The target is a DUF177 domain-containing protein from Eubacteriales, possibly a single domain of it, and the binder is a nanobody. The site is a largely hydrophobic helix face bearing a lysine, bordered by strands and loops with acidic side chains.

Target sequence: MTGCIELIEIDVSRLKNNSGEIKKLNIAVDMPPVLSEVEKIEFDGPVKLDLVLTNVNNTIVVEGDISAKLRLACGNCLDSFTFPVQAEFSETYYNEGREGIEPGEFYTPYNGDKLDLTPEVIKSIFVALPMRVVCRQDCKGLCPTCGRNRNRENCDCAPETIDPRLEMLKKLLPKD

Starting nanobody: EVQLVESGGGLVQAGGSLRLSCVASGIDVSNDLLAWYRQPPGNERDWVATIWGPRINYADSVKGRFTVSRDNAKNTLYLQMNSLEPEDTATYYCWDFEYDIWGQGTLVTVSS

Predicted starting complex, target first:
Amino acid sequence: MTGCIELIEIDVSRLKNNSGEIKKLNIAVDMPPVLSEVEKIEFDGPVKLDLVLTNVNNTIVVEGDISAKLRLACGNCLDSFTFPVQAEFSETYYNEGREGIEPGEFYTPYNGDKLDLTPEVIKSIFVALPMRVVCRQDCKGLCPTCGRNRNRENCDCAPETIDPRLEMLKKLLPKD
Amino acid sequence: EVQLVESGGGLVQAGGSLRLSCVASGIDVSNDLLAWYRQPPGNERDWVATIWGPRINYADSVKGRFTVSRDNAKNTLYLQMNSLEPEDTATYYCWDFEYDIWGQGTLVTVSS
Repeated sequence: MTGCIELIEIDVSRLKNNSGEIKKLNIAVDMPPVLSEVEKIEFDGPVKLDLVLTNVNNTIVVEGDISAKLRLACGNCLDSFTFPVQAEFSETYYNEGREGIEPGEFYTPYNGDKLDLTPEVIKSIFVALPMRVVCRQDCKGLCPTCGRNRNRENCDCAPETIDPRLEMLKKLLPKD
Repeated sequence: EVQLVESGGGLVQAGGSLRLSCVASGIDVSNDLLAWYRQPPGNERDWVATIWGPRINYADSVKGRFTVSRDNAKNTLYLQMNSLEPEDTATYYCWDFEYDIWGQGTLVTVSS
């Protein structure tokens, strides 16, 4: 996913230069959809961030919580629904432009006075999703024959009485 | 130029072990969110495991039997599969979140 826009940039000019300093964030950000072959993530309202940024040994440790509402398709019935997500955020950022101790194994690089949290916020939300998202626990799903949502409609499809190829042929025959 | 290439699949008897590799090009496996998926014959692709930094998560069906690891020097993701069952028969794919790409897959067949 090549991002087109930077959404969550934080000015860390003061923080990065003051060891032990803390910056608290309580912000809400509108985010565009994140589309992939695995999952479509559409946001239903802003993403809320409750984060604490701390300068620790010339790194910026960012910890806190992400709250979002996602517009998802049910894994059973494919209906669109709103799924609330609470995700933990925990990342350590290091400034590539500074000399010193080699960064830790999982530190994320940044440069300059701005810290872009967008990729890690998106990934934090993605890993917080259940691997199979359903609209409700007792979702009946779709009829495999007619595609009706069995949660809203009854279906009396009987596959052995209808041949799909015969139905297609009837539609192609002229009535003149 | 971003690419993932899986290997290490083959035929194995139930109870056996196999290690799959996913070699990445143009992708940094140390910090990317990567995942293993599998597609049993005639079925949909199923999630197996996800790795992102120190975070590793497994599907319940493989927890305790499969282990994800990586070798940053070789830019390679591994899937160690132990105590294999016939139900583990599938084509296994690695997937990268950042680039939204799949490898070509490697077939694992578990015979009884």

Numbering runs sequentially along each chain, not by an antibody scheme. At the start, binder Leu33 (CDR1), Trp52 (CDR2), Trp95 and Phe97 (both CDR3) surround the target helix near Lys123, Phe126 and Val127. CDR3 and the framework also meet the target loop from Ser36 to Val38. Each round mutates the parent, meaning the best design so far. All structures and binding effects here are computed, and none has been measured.

## Round 1: Phe97Val

Binder Phe97 rests against target Met1, Ile122, Lys123 and Phe126. With valine in its place, the nanobody is expected to be a much weaker binder. The model finds no reliable placement for it, so there are no new contacts to inspect. A short, β-branched side chain may be the wrong shape for this hydrophobic patch. The parent stays.

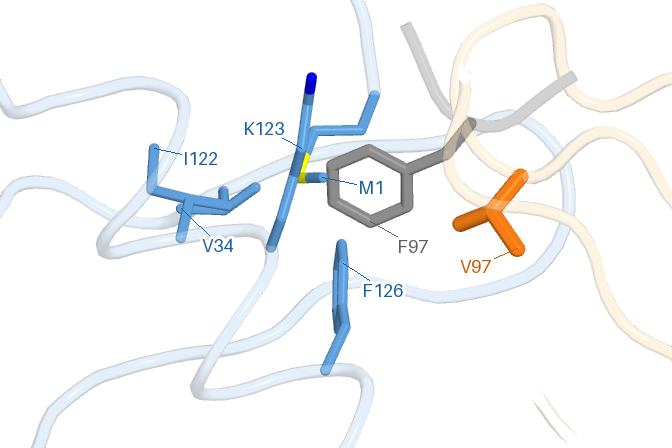
Phe97Val, with the old side chain in gray, the new one in orange, and target Met1, Val34, Ile122, Lys123 and Phe126 in blue. Here and below, any dashes link polar atoms that lie close in one sampled model; the text counts only contacts that most of the models share.

## Round 2: Tyr99Asn

Tyr99, in the binder's CDR3, makes no consistent contact with the target. The asparagine variant comes out far behind in the prediction, without a dependable binding mode, and is dropped. The contacts do not explain this, though the ring might support the loop's shape.

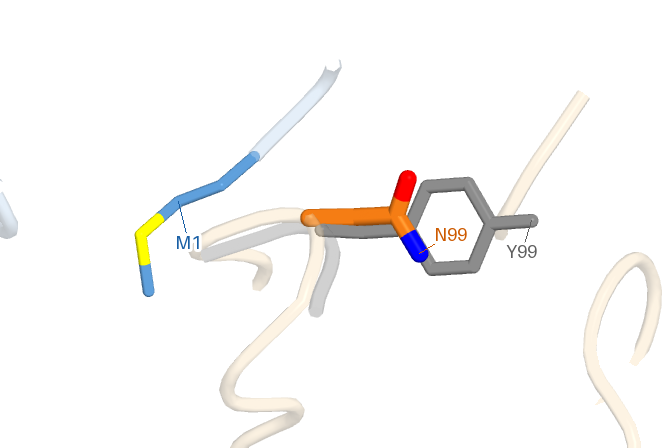
Tyr99Asn laid onto the parent's pose, near target Met1.

## Round 3: Phe97Asn

A small polar amide replaces the binder ring that lies against target Met1, Ile122, Lys123 and Phe126. The predicted effect is strongly negative, and the complex cannot be modelled with confidence. Burying an amide among these mostly nonpolar groups probably costs hydrogen bonds to water and returns little packing. Phe97 is retained.

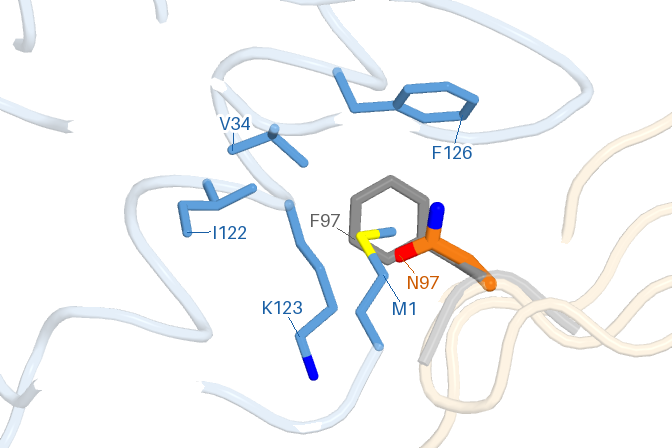
Phe97Asn superimposed on the parent's pose, with target Met1, Ile122, Lys123 and Phe126.

## Round 4: Asn31Arg/Leu33Trp/Phe97Pro/Glu98Gln

Binder Asn31 grazes target Glu105 to Tyr107 and Lys123, while binder Leu33 and Phe97 cover the helix. Binder Glu98 forms a salt bridge with target Lys123 and a backbone hydrogen bond with target Met1. By the model, the variant is far less likely to bind, and it is discarded. No credible pose emerges. Lost charge pairing, crowding by tryptophan and a proline-constrained CDR3 are all possible causes that this round cannot separate.

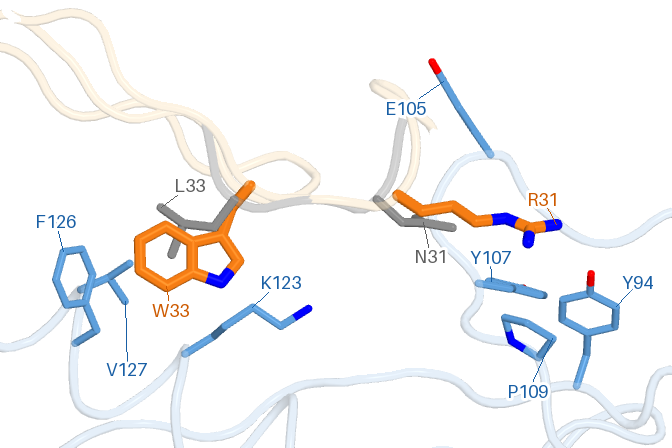
Leu33Trp and Asn31Arg on the parent's pose, with target Glu105, Tyr107, Lys123, Phe126 and Val127.

## Round 5: Asp100Ser

Binder Asp100, in CDR3, lies against target Ser36 and Glu37 and hydrogen-bonds to the latter's backbone, despite their like charges. With serine, the modelled interface deteriorates. The shorter side chain only brushes those residues, and the hydrogen bond is gone. That bond and the packing apparently outweigh any relief from repulsion, so aspartate stays.

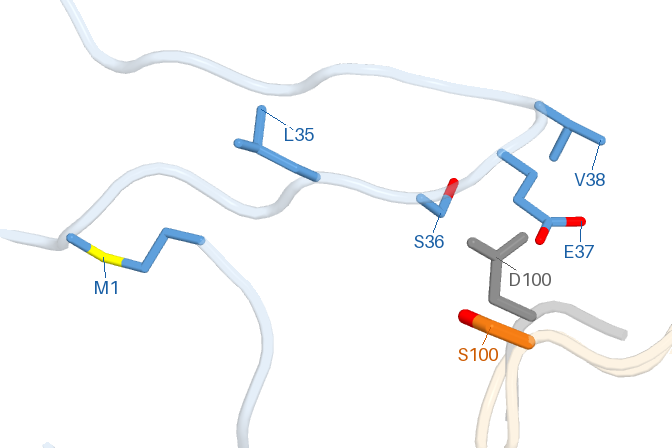
Asp100Ser beside target Ser36, Glu37 and Val38.

## Round 6: Asp100Leu

The same aspartate, bonded to the backbone of target Glu37, becomes a nonpolar residue of similar shape. This design falls far behind in the prediction and is set aside. Its placement is uncertain, but leucine's side chain cannot hydrogen-bond and probably suits this polar loop edge poorly.

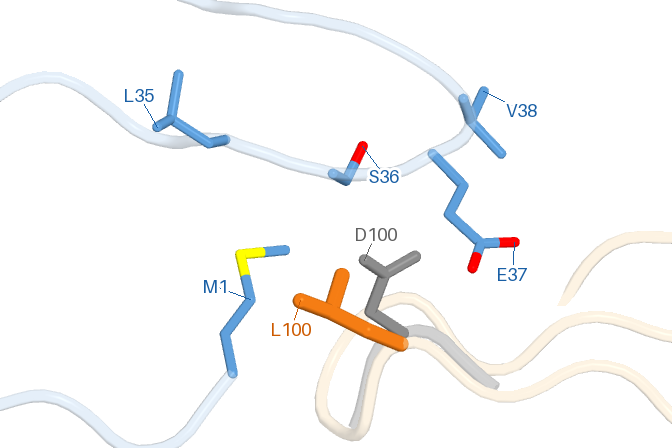
Asp100Leu laid onto the parent's pose, beside target Ser36, Glu37 and Val38.

## Round 7: Ser30Val

Ser30, in the binder's CDR1, makes only glancing contact with target Phe106. The valine variant is expected to be a stronger binder. Val30 packs against that ring, and neighbouring binder Asn31 gains a backbone hydrogen bond to target Lys123. The added nonpolar surface may help seat CDR1 on the target. This design becomes the parent.

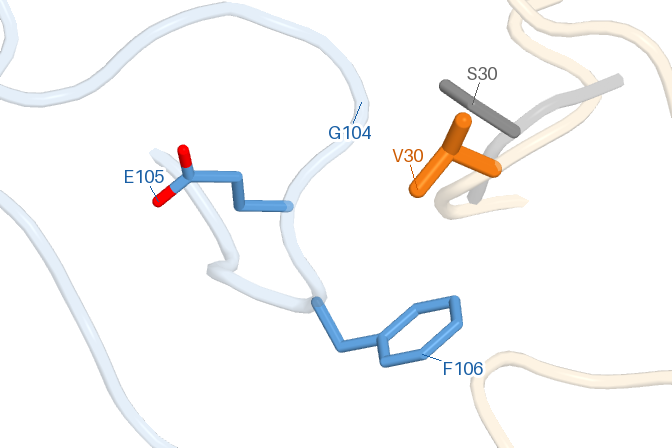
Ser30Val with target Gly104, Glu105 and Phe106.

## Round 8: Arg55Phe

Binder Arg55, in CDR2, forms a salt bridge with target Glu91 and a hydrogen bond to the backbone of target Ser90. Phenylalanine has a large negative predicted effect, leaving no trustworthy pose. Its ring offers neither charge nor a hydrogen-bond donor, which this acidic strand likely needs. Arg55 is kept.

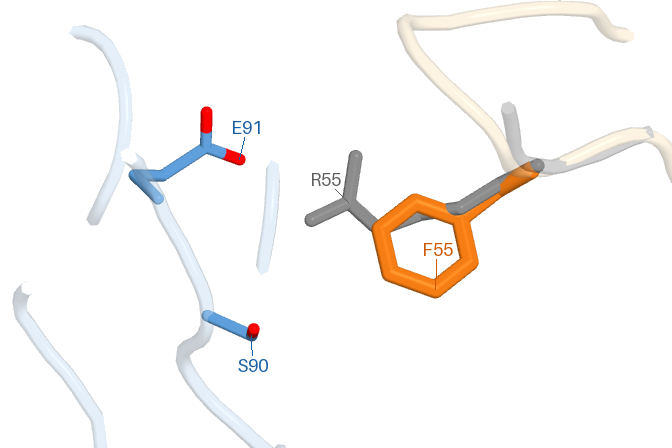
Arg55Phe superimposed on the parent's pose, with target Ser90 and Glu91.

## Round 9: Gly53Asn

Binder Gly53, also in CDR2, just reaches target Phe106. With asparagine there, the nanobody is much less likely to bind, by the model, and the parent stands. No reliable complex is available to explain the loss. The short amide may disturb the turn without reaching a partner that would compensate.

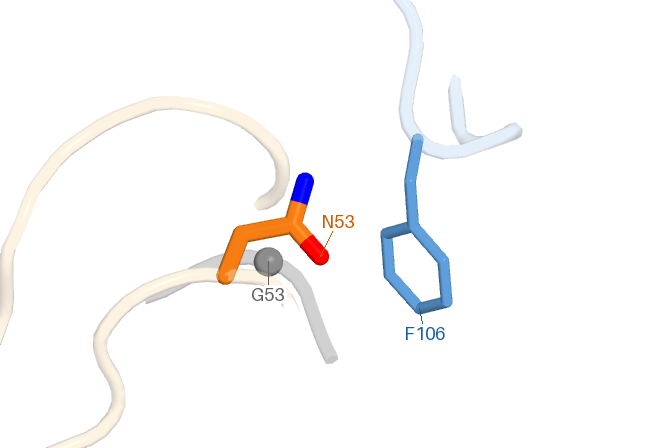
Gly53Asn on the parent's pose, next to target Phe106.

## Round 10: Asn31His/Asp32Trp/Gly53Val/Asp100Gln

In the parent, Asn31 has its backbone hydrogen bond to target Lys123, Asp32 has no stable partner, Gly53 skims target Phe106, and Asp100 bonds to the backbone of target Glu37. The combination comes out far behind in the prediction and is not kept. The model cannot settle on a pose. Extra bulk in CDR1 or the loss of Asp100 could contribute, but no single mutation can be blamed.

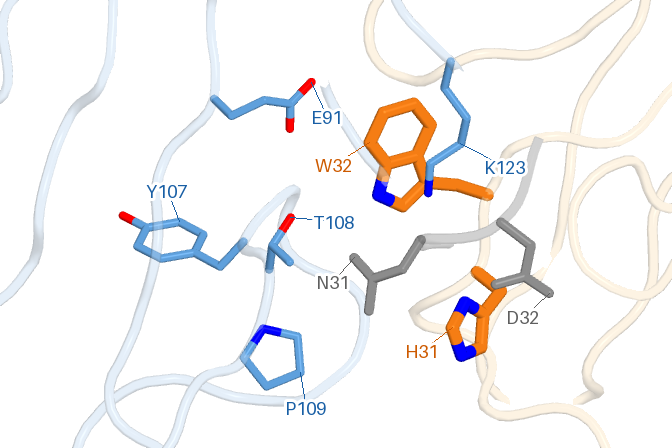
Asn31His and Asp32Trp laid onto the parent's pose, with target Glu91, Tyr107, Thr108, Pro109 and Lys123.

## Round 11: Asn31Tyr/Asp32Trp/Leu33Trp/Asp100Arg

Large aromatics fill a stretch of CDR1 that touches target Lys123 and Phe126, and arginine replaces the aspartate at target Ser36 and Glu37. The result is expected to be a far weaker binder, with no convincing placement. The rings may overcrowd the space beside the helix, although the charge reversal confounds that reading. The parent is unchanged.

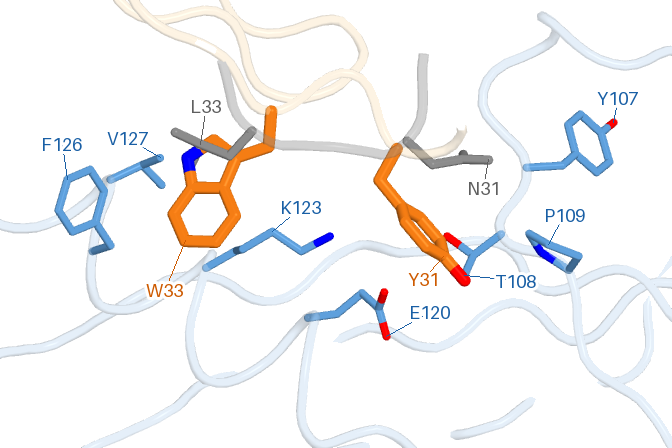
Asn31Tyr and Leu33Trp on the parent's pose, with target Tyr107, Glu120, Lys123, Phe126 and Val127.

## Round 12: Gly53Lys

A long, positively charged side chain replaces the binder glycine that lightly touches target Phe106. The modelled interface improves. Lys53 forms a salt bridge with target Glu91, hydrogen-bonds to target Thr108 and the Phe106 backbone, and lies against Phe106. Binder Arg55 shifts its hydrogen bond from the backbone of target Ser90 to that of Glu88. Unlike asparagine, lysine seems to have the reach and charge to use this polar site. It is carried forward with Val30.

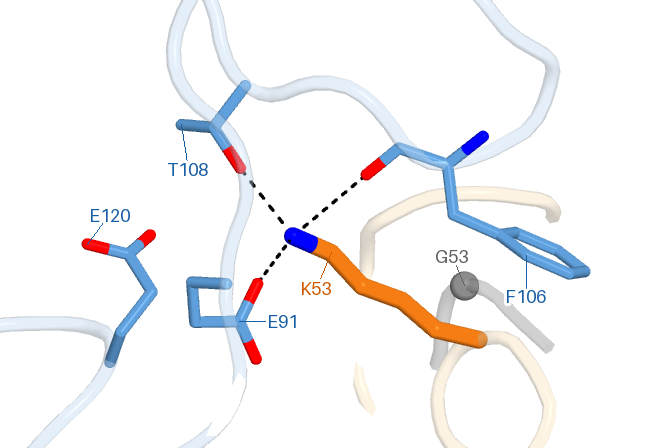
Gly53Lys with target Glu91, Phe106, Thr108 and Glu120.

## Round 13: Asn31Gly/Lys53Arg/Phe97Tyr/Asp100Arg

These mutations alter the binder's now loosely engaged Asn31, the Lys53 network around target Glu91, Phe97 on the helix and Asp100 at target Glu37. Their predicted effect is negative, and the parent stays. Binder Gly31 has no lasting contact, while Arg53 keeps most of lysine's interactions. Binder Tyr97 and Arg100 both meet target Glu39, the latter through a salt bridge, but give up contacts with target Met1, Glu37, Ile122 and Phe126. This CDR3 rearrangement is a plausible cause, though it is not isolated.

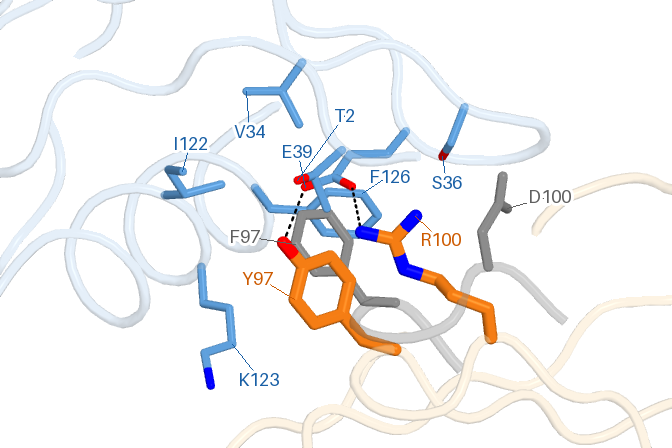
Phe97Tyr and Asp100Arg with target Ser36, Glu39, Ile122, Lys123 and Phe126.

## Round 14: Leu33Met

Binder Leu33 sits on target Lys123, Phe126 and Val127. Methionine comes out behind in the prediction. It retains target Lys123 and Phe126 but loses Val127, and a new hydrogen bond from binder Asn31 to the backbone of target Tyr107 does not make up the difference. Branched leucine probably fits the helix more closely, and it is retained.

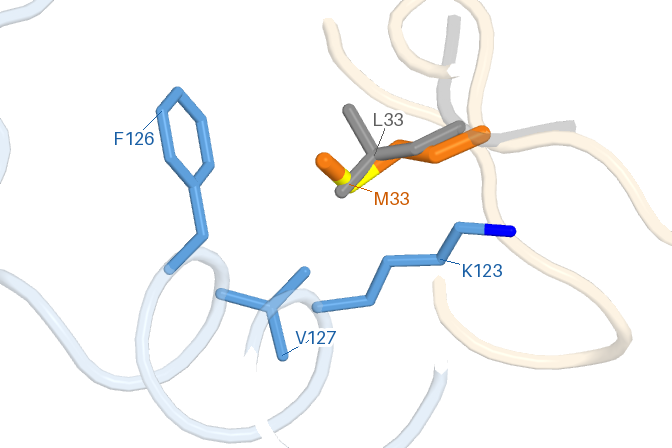
Leu33Met against target Lys123, Phe126 and Val127.

## Round 15: Val30Arg/Trp52Phe/Pro54Arg/Ile56Thr

Binder Val30 and Pro54 both touch target Phe106. Binder Trp52 spans target Glu91, Glu120, Lys123, Ser124 and Val127, while binder Ile56 has no regular partner. By the model, this variant is more likely to bind, and it becomes the parent.

Arg30 now rests on target Glu105 and Arg54 on target Phe106. Phe52 keeps the tryptophan's partners except Ser124, and Thr56 grazes target Val127. New packing also appears between binder Trp47 and target Pro130, binder Thr50 and target Val127, and binder Lys53 and target Glu91. The smaller ring may let the surfaces close up, and the arginines may suit the acidic surroundings, but the credit belongs to the set.

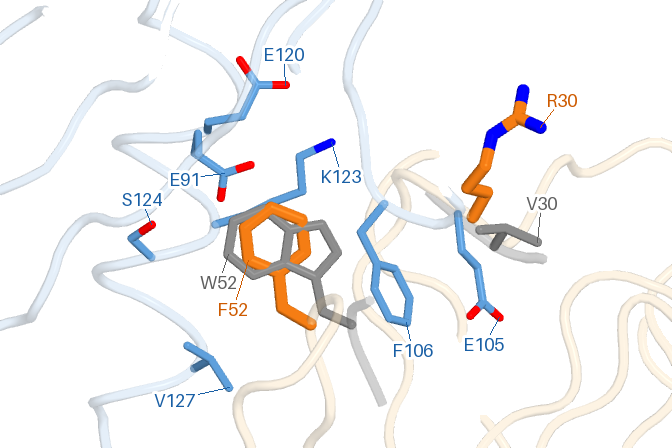
Trp52Phe and Val30Arg with target Glu91, Glu105, Phe106, Glu120, Lys123 and Val127.

## Round 16: Asn57Leu

Binder Asn57, in CDR2, hydrogen-bonds to the backbone of target Val127 and Ala128 at the end of the helix. The modelled interface deteriorates sharply with leucine. Leu57 touches target Val127 but cannot make those bonds, and binder Trp47, Thr50 and Phe52 lose their contacts with target Pro130, Val127 and Glu91, respectively. The amide appears to hold this side of the interface in place, and it stays.

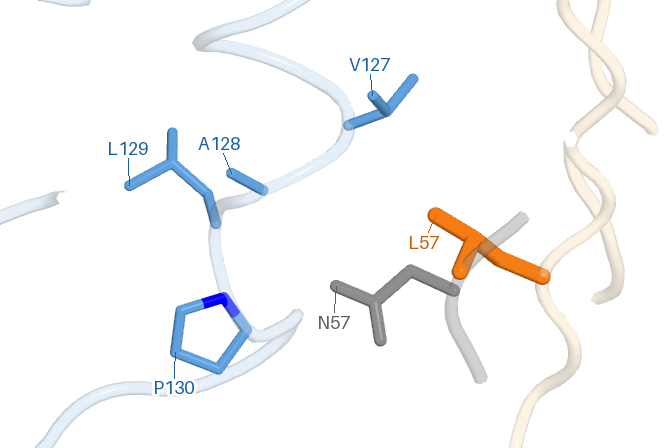
Asn57Leu beside target Val127, Ala128, Leu129 and Pro130.

## Round 17: Phe97Leu

In the current parent, Phe97 contacts target Met1, Val34, Ile122, Lys123 and Phe126. Leucine comes out about level in the prediction, so the parent is not replaced. Leu97 keeps only target Phe126, binder Trp95 gains target Ser36, and binder Asn57 loses its bond to target Ala128. The thinner contacts do not explain the tie, but a sizeable hydrophobic group on target Phe126 may suffice in this background.

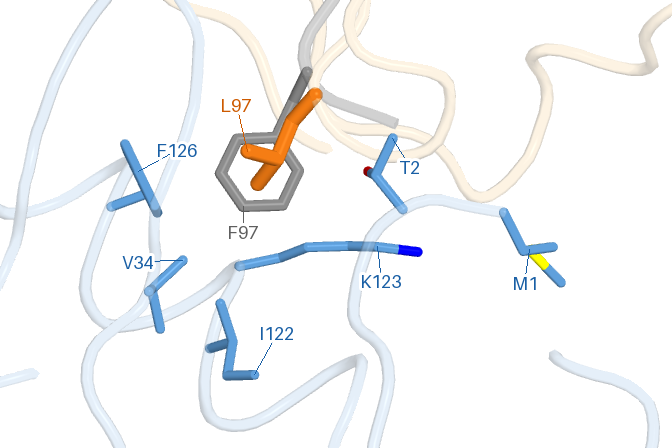
Phe97Leu with target Met1, Val34, Ile122, Lys123 and Phe126.

## Round 18: Phe97Ala

The same binder ring, nestled between target Met1, Val34 and the helix, is cut back to a methyl group. This variant is expected to be a weaker binder and is not adopted. Ala97 only brushes target Met1 and Thr2, and binder Arg30 leaves target Glu105. Alanine is probably too short to cover target Phe126. The loss is milder than with valine or asparagine, but those were tried in a different parent.

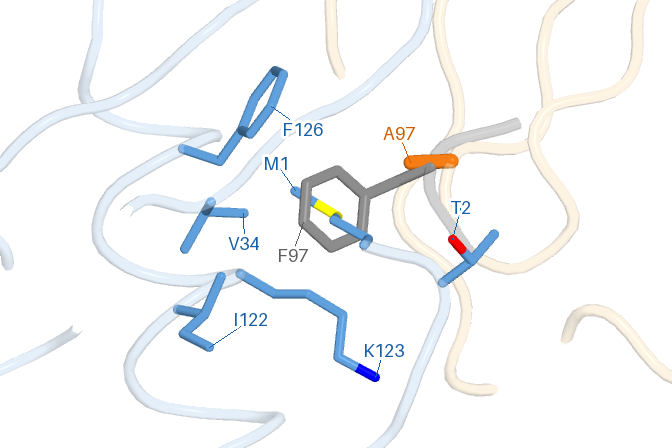
Phe97Ala with target Met1, Thr2, Ile122, Lys123 and Phe126.

## The resulting design

The best design overall comes from round 15 and is far ahead of the start in the prediction. It carries Ser30Arg/Trp52Phe/Gly53Lys/Pro54Arg/Ile56Thr.

Final sequence: EVQLVESGGGLVQAGGSLRLSCVASGIDVRNDLLAWYRQPPGNERDWVATIFKRRTNYADSVKGRFTVSRDNAKNTLYLQMNSLEPEDTATYYCWDFEYDIWGQGTLVTVSS

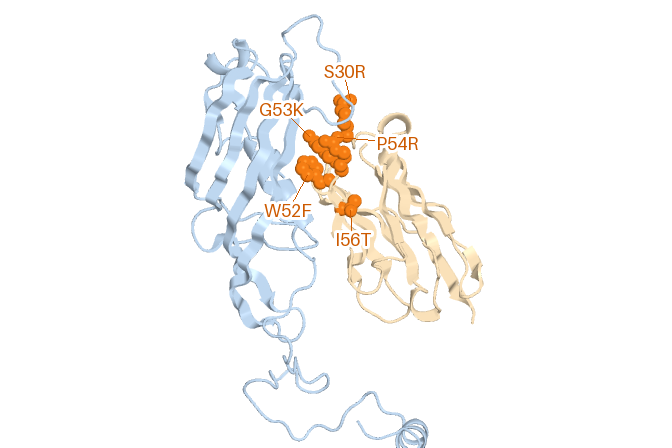
The whole final complex, with the target in pale blue, the binder in pale orange and the side chains that differ from the start as orange spheres.

## What the predictions favor

On the target helix around Lys123, Phe126 and Val127, the predictions favor well-fitted hydrophobic side chains: leucine at binder position 33, an aromatic at 52, and phenylalanine at 97, where leucine does about as well in the final background. Binder Tyr37, Trp47, Trp95 and Trp102 extend the modelled packing, and Glu98 pairs with target Lys123, though none of these is tested alone.

Around that core, the model favors polar groups that reach specific partners. Binder Lys53 and Arg55 bring long, positive side chains to target Glu91, while binder Asn57 and Asp100 hydrogen-bond to exposed target backbone. Binder position 30 appears to benefit from packing on target Phe106 or Glu105.

The predictions argue against nonpolar replacements at binder positions 55, 57 and 100, small or polar residues at 97, and asparagine at 53. They also disfavor the combinations that load CDR1 with bulky rings, and the exchange of binder Tyr99 for asparagine, even though that tyrosine has no consistent contact with the target.